The target was an HTH domain-containing protein from Sulfolobaceae.

Target sequence: MDMELTPRLQDIIEILKVKGEVNVQDLALQLKVSPKTAKGYVRELERLGYASMDESGNIKLALDNSNQIEKNS

Starting nanobody, numbered sequentially: QVQLVESGGGLVQPGGSLRLSCAASGITGGINVYGWYRQAPGKQRELVARSFGLGRTDYADSVKGRFTISRDNDKSTVYLQMNSLKPEDTAVYYCNIQVLNLRTIRVSESWGQGTQVTVSS

In silico complex, binder last:
Amino acid sequence: MDMELTPRLQDIIEILKVKGEVNVQDLALQLKVSPKTAKGYVRELERLGYASMDESGNIKLALDNSNQIEKNS
Amino acid sequence: QVQLVESGGGLVQPGGSLRLSCAASGITGGINVYGWYRQAPGKQRELVARSFGLGRTDYADSVKGRFTISRDNDKSTVYLQMNSLKPEDTAVYYCNIQVLNLRTIRVSESWGQGTQVTVSS
């Protein structure tokens, strides 16, 4: 059974895939939304288990050692 | 296609322990979120525990302190250690995986067949 993320959350995952790590302030600028709105999207990705945001607002995909892109591709 | 096979269920007395295993095959690269769910007769399926990447876990309030989810990424296996079992833990337990495929940005979900846990004196 397949599920689709919203287009906005898909865009964020693609950004993180390409850039590796992005600050939430820069993400907000790229998406043309407020930092509060960008944090909301990131919190949803965290709830789903796909991203993590640190205390400085830096965001990355929730990859562990065995899920690194090169080892998983 | 991801396939999940649970094992470790059975009949146990109150206060006893069981360890459930869920072996996954067919996992492609991506972010994997594992879960254990249970369904008792006449009740809706409920979340028991989830294992996220980076060591994060989540538990239903009714099992906190008694159940532990763990994962072995090298063996693509997730476990549920169930201690201090009570009759209300009686249910069919299902393994679940959600995989975010990082190439396609699609999420897939797969369920195991379920394994019966019966806690009765």

All structures and binding effects reported here were predicted, and none was measured.

The first variant put arginine in place of the binder's Gly29, glycine in place of Leu54 and proline in place of Gln98. Leu54 had packed on target Ala62, while the other two only grazed the target. The prediction was a large regression from the parent sequence. No reliable pose emerged, and no single substitution could be blamed.

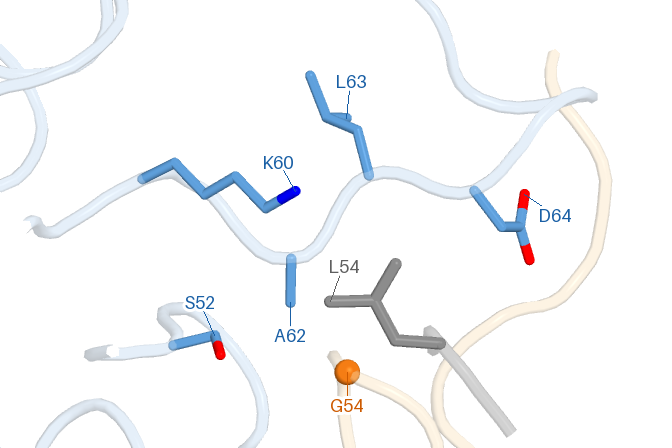
Glycine in place of Leu54, overlaid on the parent's pose near target Ala62 and Asp64, with the old side chain gray, the new residue orange and target residues blue. Only one of the repeated predictions is pictured each time, with dashes for its possible hydrogen bonds; the text counts only contacts that most of the models share.

Next came isoleucine in place of Phe52, which lay against target Gly49, and arginine in place of Leu100, which packed on target Ile13 and Tyr50. Predicted binding dropped sharply, leaving no dependable pose. Burying a charge in a hydrophobic patch may have been costly, though the arginine was not tested alone.

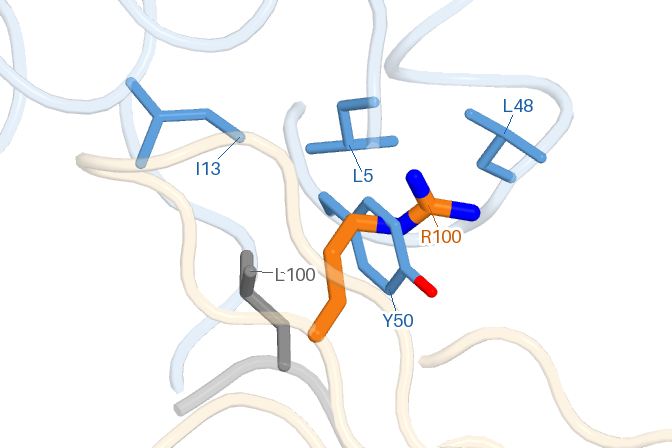
Arginine in place of Leu100, overlaid on the parent's pose near target Ile13 and Tyr50.

Tyrosine went in place of Phe52, the CDR2 ring resting on target Gly49. Modelled engagement was comparable to that of the parent sequence, which was retained. The tyrosine kept that contact and also reached target Leu48, suggesting room for a hydroxyl but little reward for it.

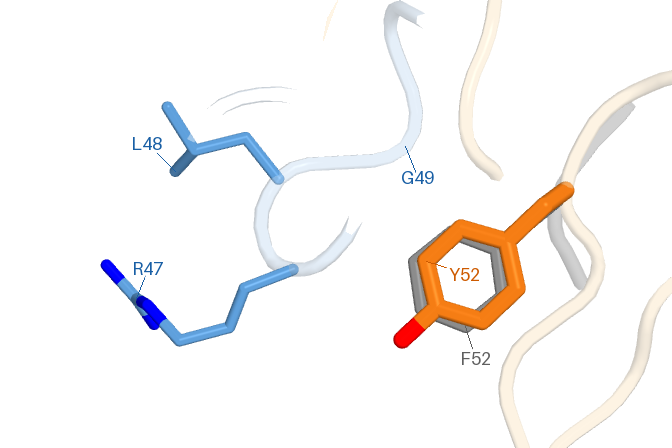
Tyrosine in place of Phe52, beside target Leu48 and Gly49.

Another variant had asparagine in place of Gly30, tyrosine in place of Leu54 and leucine in place of Val107. Gly30 had brushed target Leu63, and Leu54 had packed on target Ala62. Val107 had paired backbones with target Met3 and packed on Met3, Leu5 and Tyr50. The binder was predicted to be far inferior to the parent sequence. Its placement was uncertain, so contacts offered no explanation.

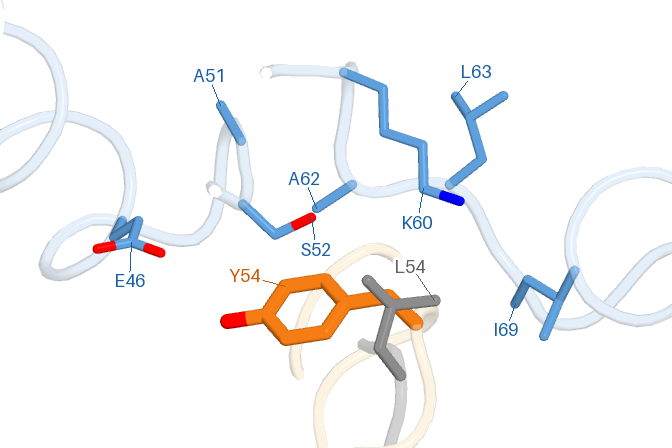
Tyrosine in place of Leu54, near target Ser52, Lys60 and Ala62.

Serine was tried in place of Leu102, a CDR3 residue that packed on target Leu61 and hydrogen-bonded through its backbone to target Lys17. The variant was expected to lose much of its affinity, and no convincing pose remained. Serine could still offer the backbone bond, so the missing hydrophobic side chain was the likelier cause.

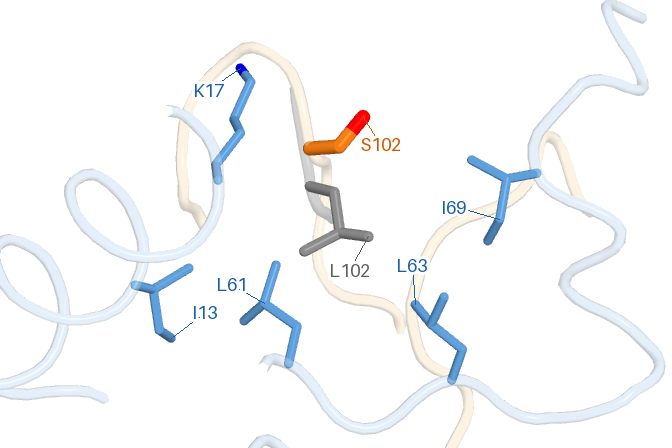
Serine in place of Leu102, near target Lys17 and Leu61.

Phenylalanine in place of Leu54 came with glycine in place of Arg56 and phenylalanine in place of Ser108. Leu54 had contacted target Ala62, Arg56 had hydrogen-bonded to the backbone of target Glu46, and Ser108 had skimmed target Met1 and Asp2. The computed result was a regression from the parent sequence. The new rings packed on Ala62 and Met1, respectively, and binder Arg50 gained a bond to the backbone of target Arg47. Gly56 made no steady contact, a loss that may have outweighed these gains.

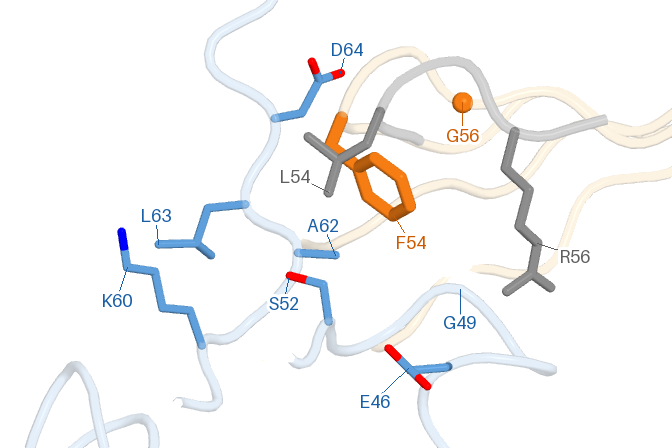
Phenylalanine in place of Leu54 and glycine in place of Arg56, near target Ala62 and Glu46.

Phenylalanine in place of Arg56 was paired with isoleucine in place of Arg106. The arginines had made, respectively, the bond to target Glu46 and a salt bridge with target Glu4. Predicted binding fell steeply, with no trustworthy pose. Neither new side chain could make those polar interactions, a plausible cause, although their shares could not be separated.

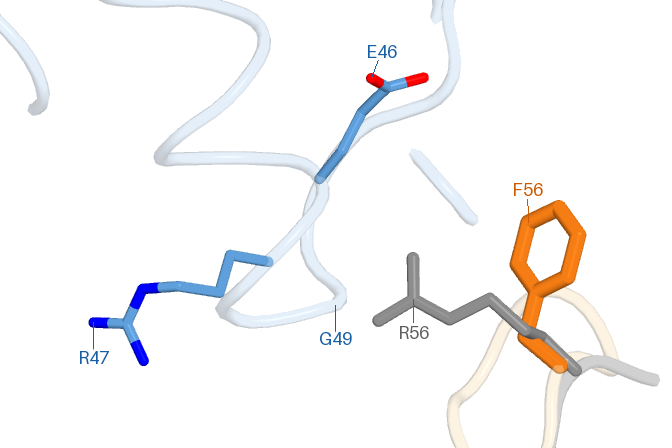
Phenylalanine in place of Arg56, overlaid on the parent's pose near target Glu46 and Arg47.

Proline went in place of Asn32, which had no steady target contact, and lysine in place of Gln98, which grazed target Met3 and Tyr50. Modelled engagement improved, and this variant became the parent sequence. Pro32 made no steady contact either, and Lys98 only brushed Tyr50. However, binder Ile31 now packed on target Ala62, and binder Ile105 on target Glu14. The benefit seemed indirect, perhaps through loop shape, and could not be assigned to either substitution.

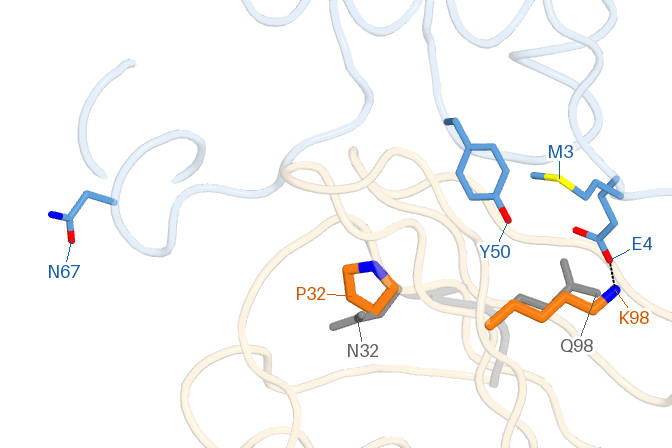
Lysine in place of Gln98 and proline in place of Asn32, with target Met3, Glu4 and Tyr50.

The following variant carried aspartate in place of Gly53, histidine in place of Leu100 and valine in place of Leu102. Gly53 had lightly touched target Ala62 and Asp64. Leu100 had packed on target Ile13 and Tyr50, and Leu102 on target Leu61 and Leu63 while bonding to Lys17. The binder came out far inferior to the parent sequence in predicted binding, without a settled pose. Poorer hydrophobic packing or repulsion from Asp64 could have contributed.

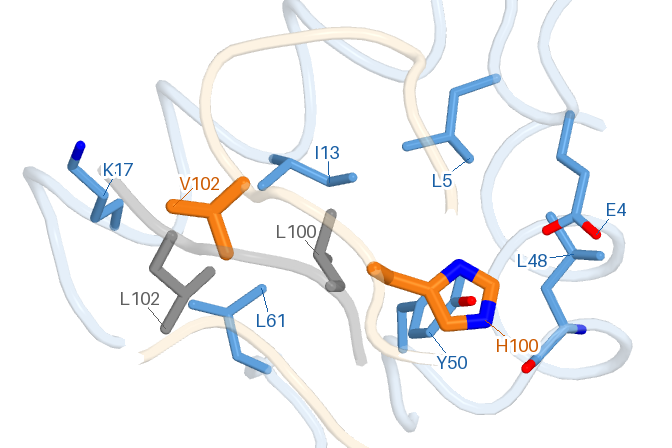
Valine in place of Leu102 and histidine in place of Leu100, overlaid on the parent's pose near target Ile13, Tyr50 and Leu61.

Isoleucine was put in place of Arg56, the hydrogen-bond partner of the target's Glu46 backbone. A large loss of affinity was predicted, and the model found no reliable pose. This lone substitution suggested that the arginine's bond mattered. Since the Gly56 variant had kept a pose, a bulky nonpolar group may have carried an extra cost.

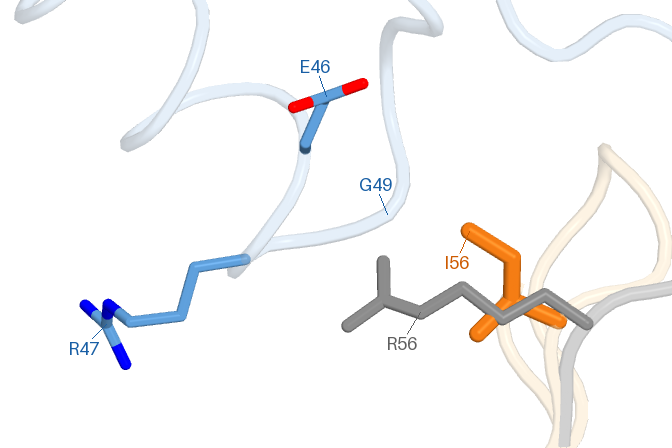
Isoleucine in place of Arg56, overlaid on the parent's pose near target Glu46 and Arg47.

Isoleucine then went in place of Val107, which in this parent packed on target Leu5 and Tyr50. The prediction was an improvement on the parent sequence, and the substitution was carried forward. Ile107 kept both contacts and restored the packing and backbone pairing with target Met3 seen at the start. Its extra carbon probably filled the site better while preserving the β-branching that suits an extended strand.

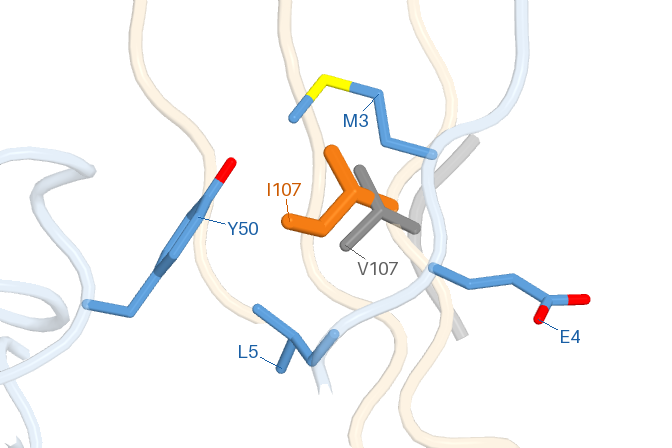
Isoleucine in place of Val107, among target Met3, Leu5 and Tyr50.

Methionine was tested in place of Ile31, the CDR1 residue packed on target Tyr50, Leu61 and Leu63. Computed binding dropped. Met31 kept those partners and added target Ala62, while binder Phe52 reached target Leu48, so the contacts did not explain the decline. The more flexible methionine may have cost more to hold in position.

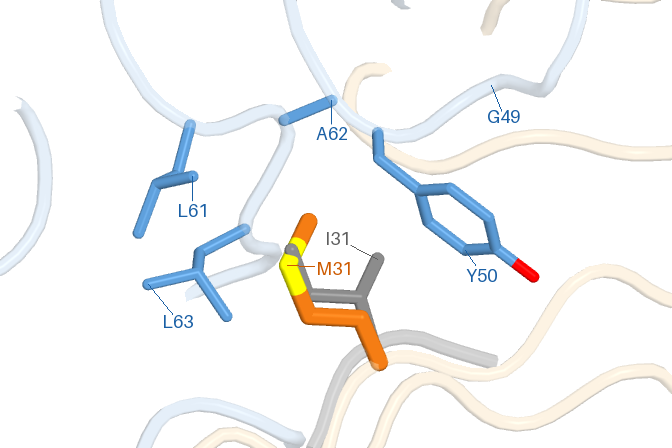
Methionine in place of Ile31, beside target Tyr50, Leu61, Ala62 and Leu63.

Leucine in place of Phe52 was combined with glycine in place of Leu54 and valine in place of Ile105. Phe52 had rested on target Gly49, Leu54 had packed on target Ala62 with a backbone bond to Asp64, and Ile105 had lain against target Gln10, Ile13 and Glu14. Predicted engagement improved, and all three passed into the parent sequence.

Leu52 and Val105 kept the existing packing, and the Val105 backbone added a bond to Gln10. Gly54 paired backbones with Ala62, binder Gly53 did so with Gly49, and binder Arg50 bonded to the backbone of target Arg47. Smaller side chains may have let CDR2 settle closer. No substitution earned the credit alone, and Gly54 had also appeared in the poorly scoring first variant.

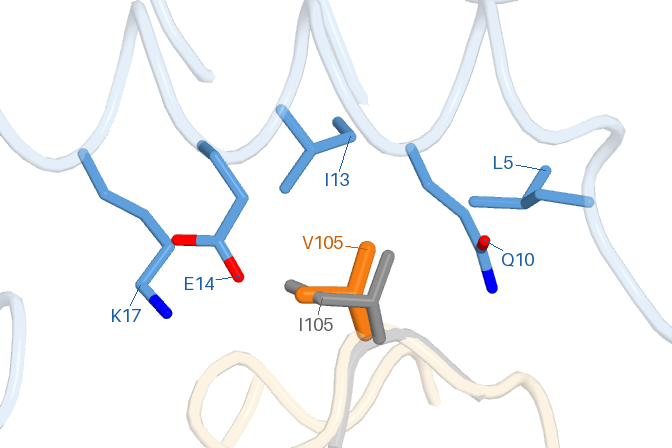
Valine in place of Ile105, against target Gln10, Ile13 and Glu14.

A further variant had glycine in place of Arg103, glycine in place of Ile107 and phenylalanine in place of Glu109. Arg103 had grazed target Lys17. Ile107 had packed on target Met3, Leu5 and Tyr50, and it and Glu109 had paired backbones with Met3 and Met1, respectively. In modelled binding, this design was far inferior to the parent sequence and lacked a credible pose. Removing the Ile107 side chain may have emptied its site and loosened the strand, though the other substitutions could have contributed.

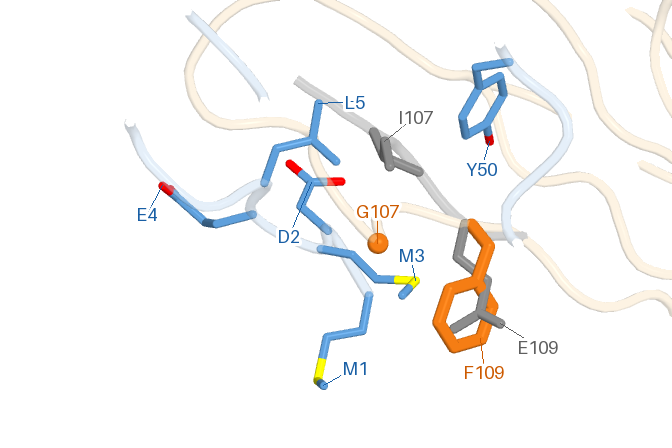
Glycine in place of Ile107 and phenylalanine in place of Glu109, overlaid on the parent's pose along target Met1 to Leu5.

Phenylalanine in place of Leu100 came with glycine in place of Ser108. Leu100 had sat against target Ile13 and Tyr50, and Ser108 had brushed target Met1 and Asp2. The variant was expected to lose considerable affinity, and its pose was unresolved. The ring may have been too large, or the glycine may have made the strand too flexible.

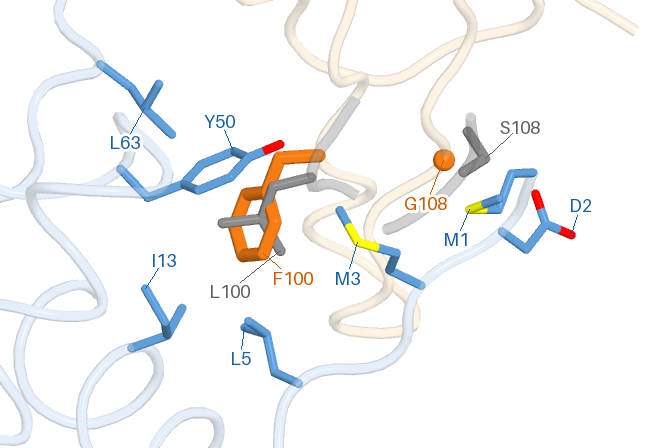
Phenylalanine in place of Leu100 and glycine in place of Ser108, near target Ile13, Tyr50, Met1 and Asp2.

Tyrosine went in place of the binder's Arg50 and isoleucine in place of Gly54, residues bonded to the backbones of target Arg47 and Ala62, respectively. The prediction was a large regression from the parent sequence. The tyrosine made no steady contact, and Ile54 only grazed target Ser52. Hydrogen bonds from binder Gly53, Asn73 and Val105 to target Gly49, Asp64 and Gln10 also disappeared, suggesting that the two substitutions together had shifted the binder.

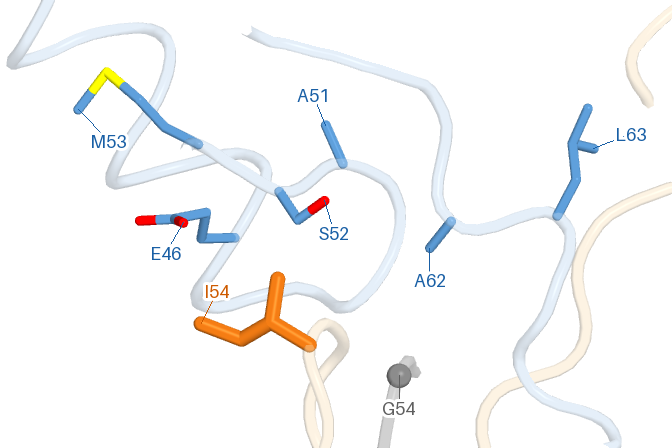
Isoleucine in place of Gly54, near target Ser52 and Ala62.

The best design overall carried Pro32, Leu52, Gly54, Lys98, Val105 and Ile107. It was predicted to bind far better than the start, with a confidently modelled interface.

Final sequence: QVQLVESGGGLVQPGGSLRLSCAASGITGGIPVYGWYRQAPGKQRELVARSLGGGRTDYADSVKGRFTISRDNDKSTVYLQMNSLKPEDTAVYYCNIKVLNLRTVRISESWGQGTQVTVSS

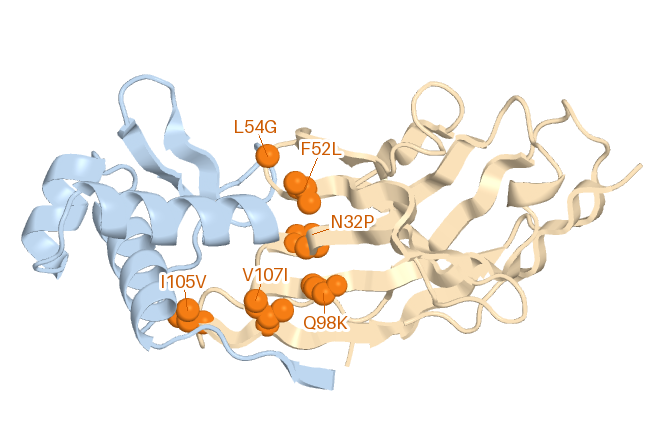
The whole final complex, with the target pale blue, the binder pale orange and side chains that differ from the start as orange spheres.

The predictions favored aliphatic side chains around target Tyr50: isoleucine at binder positions 31 and 107, and leucine at 100 and 102. Binder Val105 covered the target helix at Gln10, Ile13 and Glu14. The end of CDR3 paired backbones with target Met1 and Met3, with binder Arg106 bridging to Glu4 and Lys98 contacting Met3 and Tyr50. In CDR2, the models favored arginines at 50 and 56 for the target's Arg47 and Glu46 backbones, and a compact Leu52, Gly53 and Gly54 turn against target Gly49 and Ala62. Framework Asn73 added a bond to target Asp64.

The clearest things to avoid, each tested alone, were serine at 102, isoleucine at 56 and, less severely, methionine at 31. Charged or aromatic residues at 100, glycine at 107 and bulky replacements at 54 also fared poorly in the predictions, but only alongside other substitutions.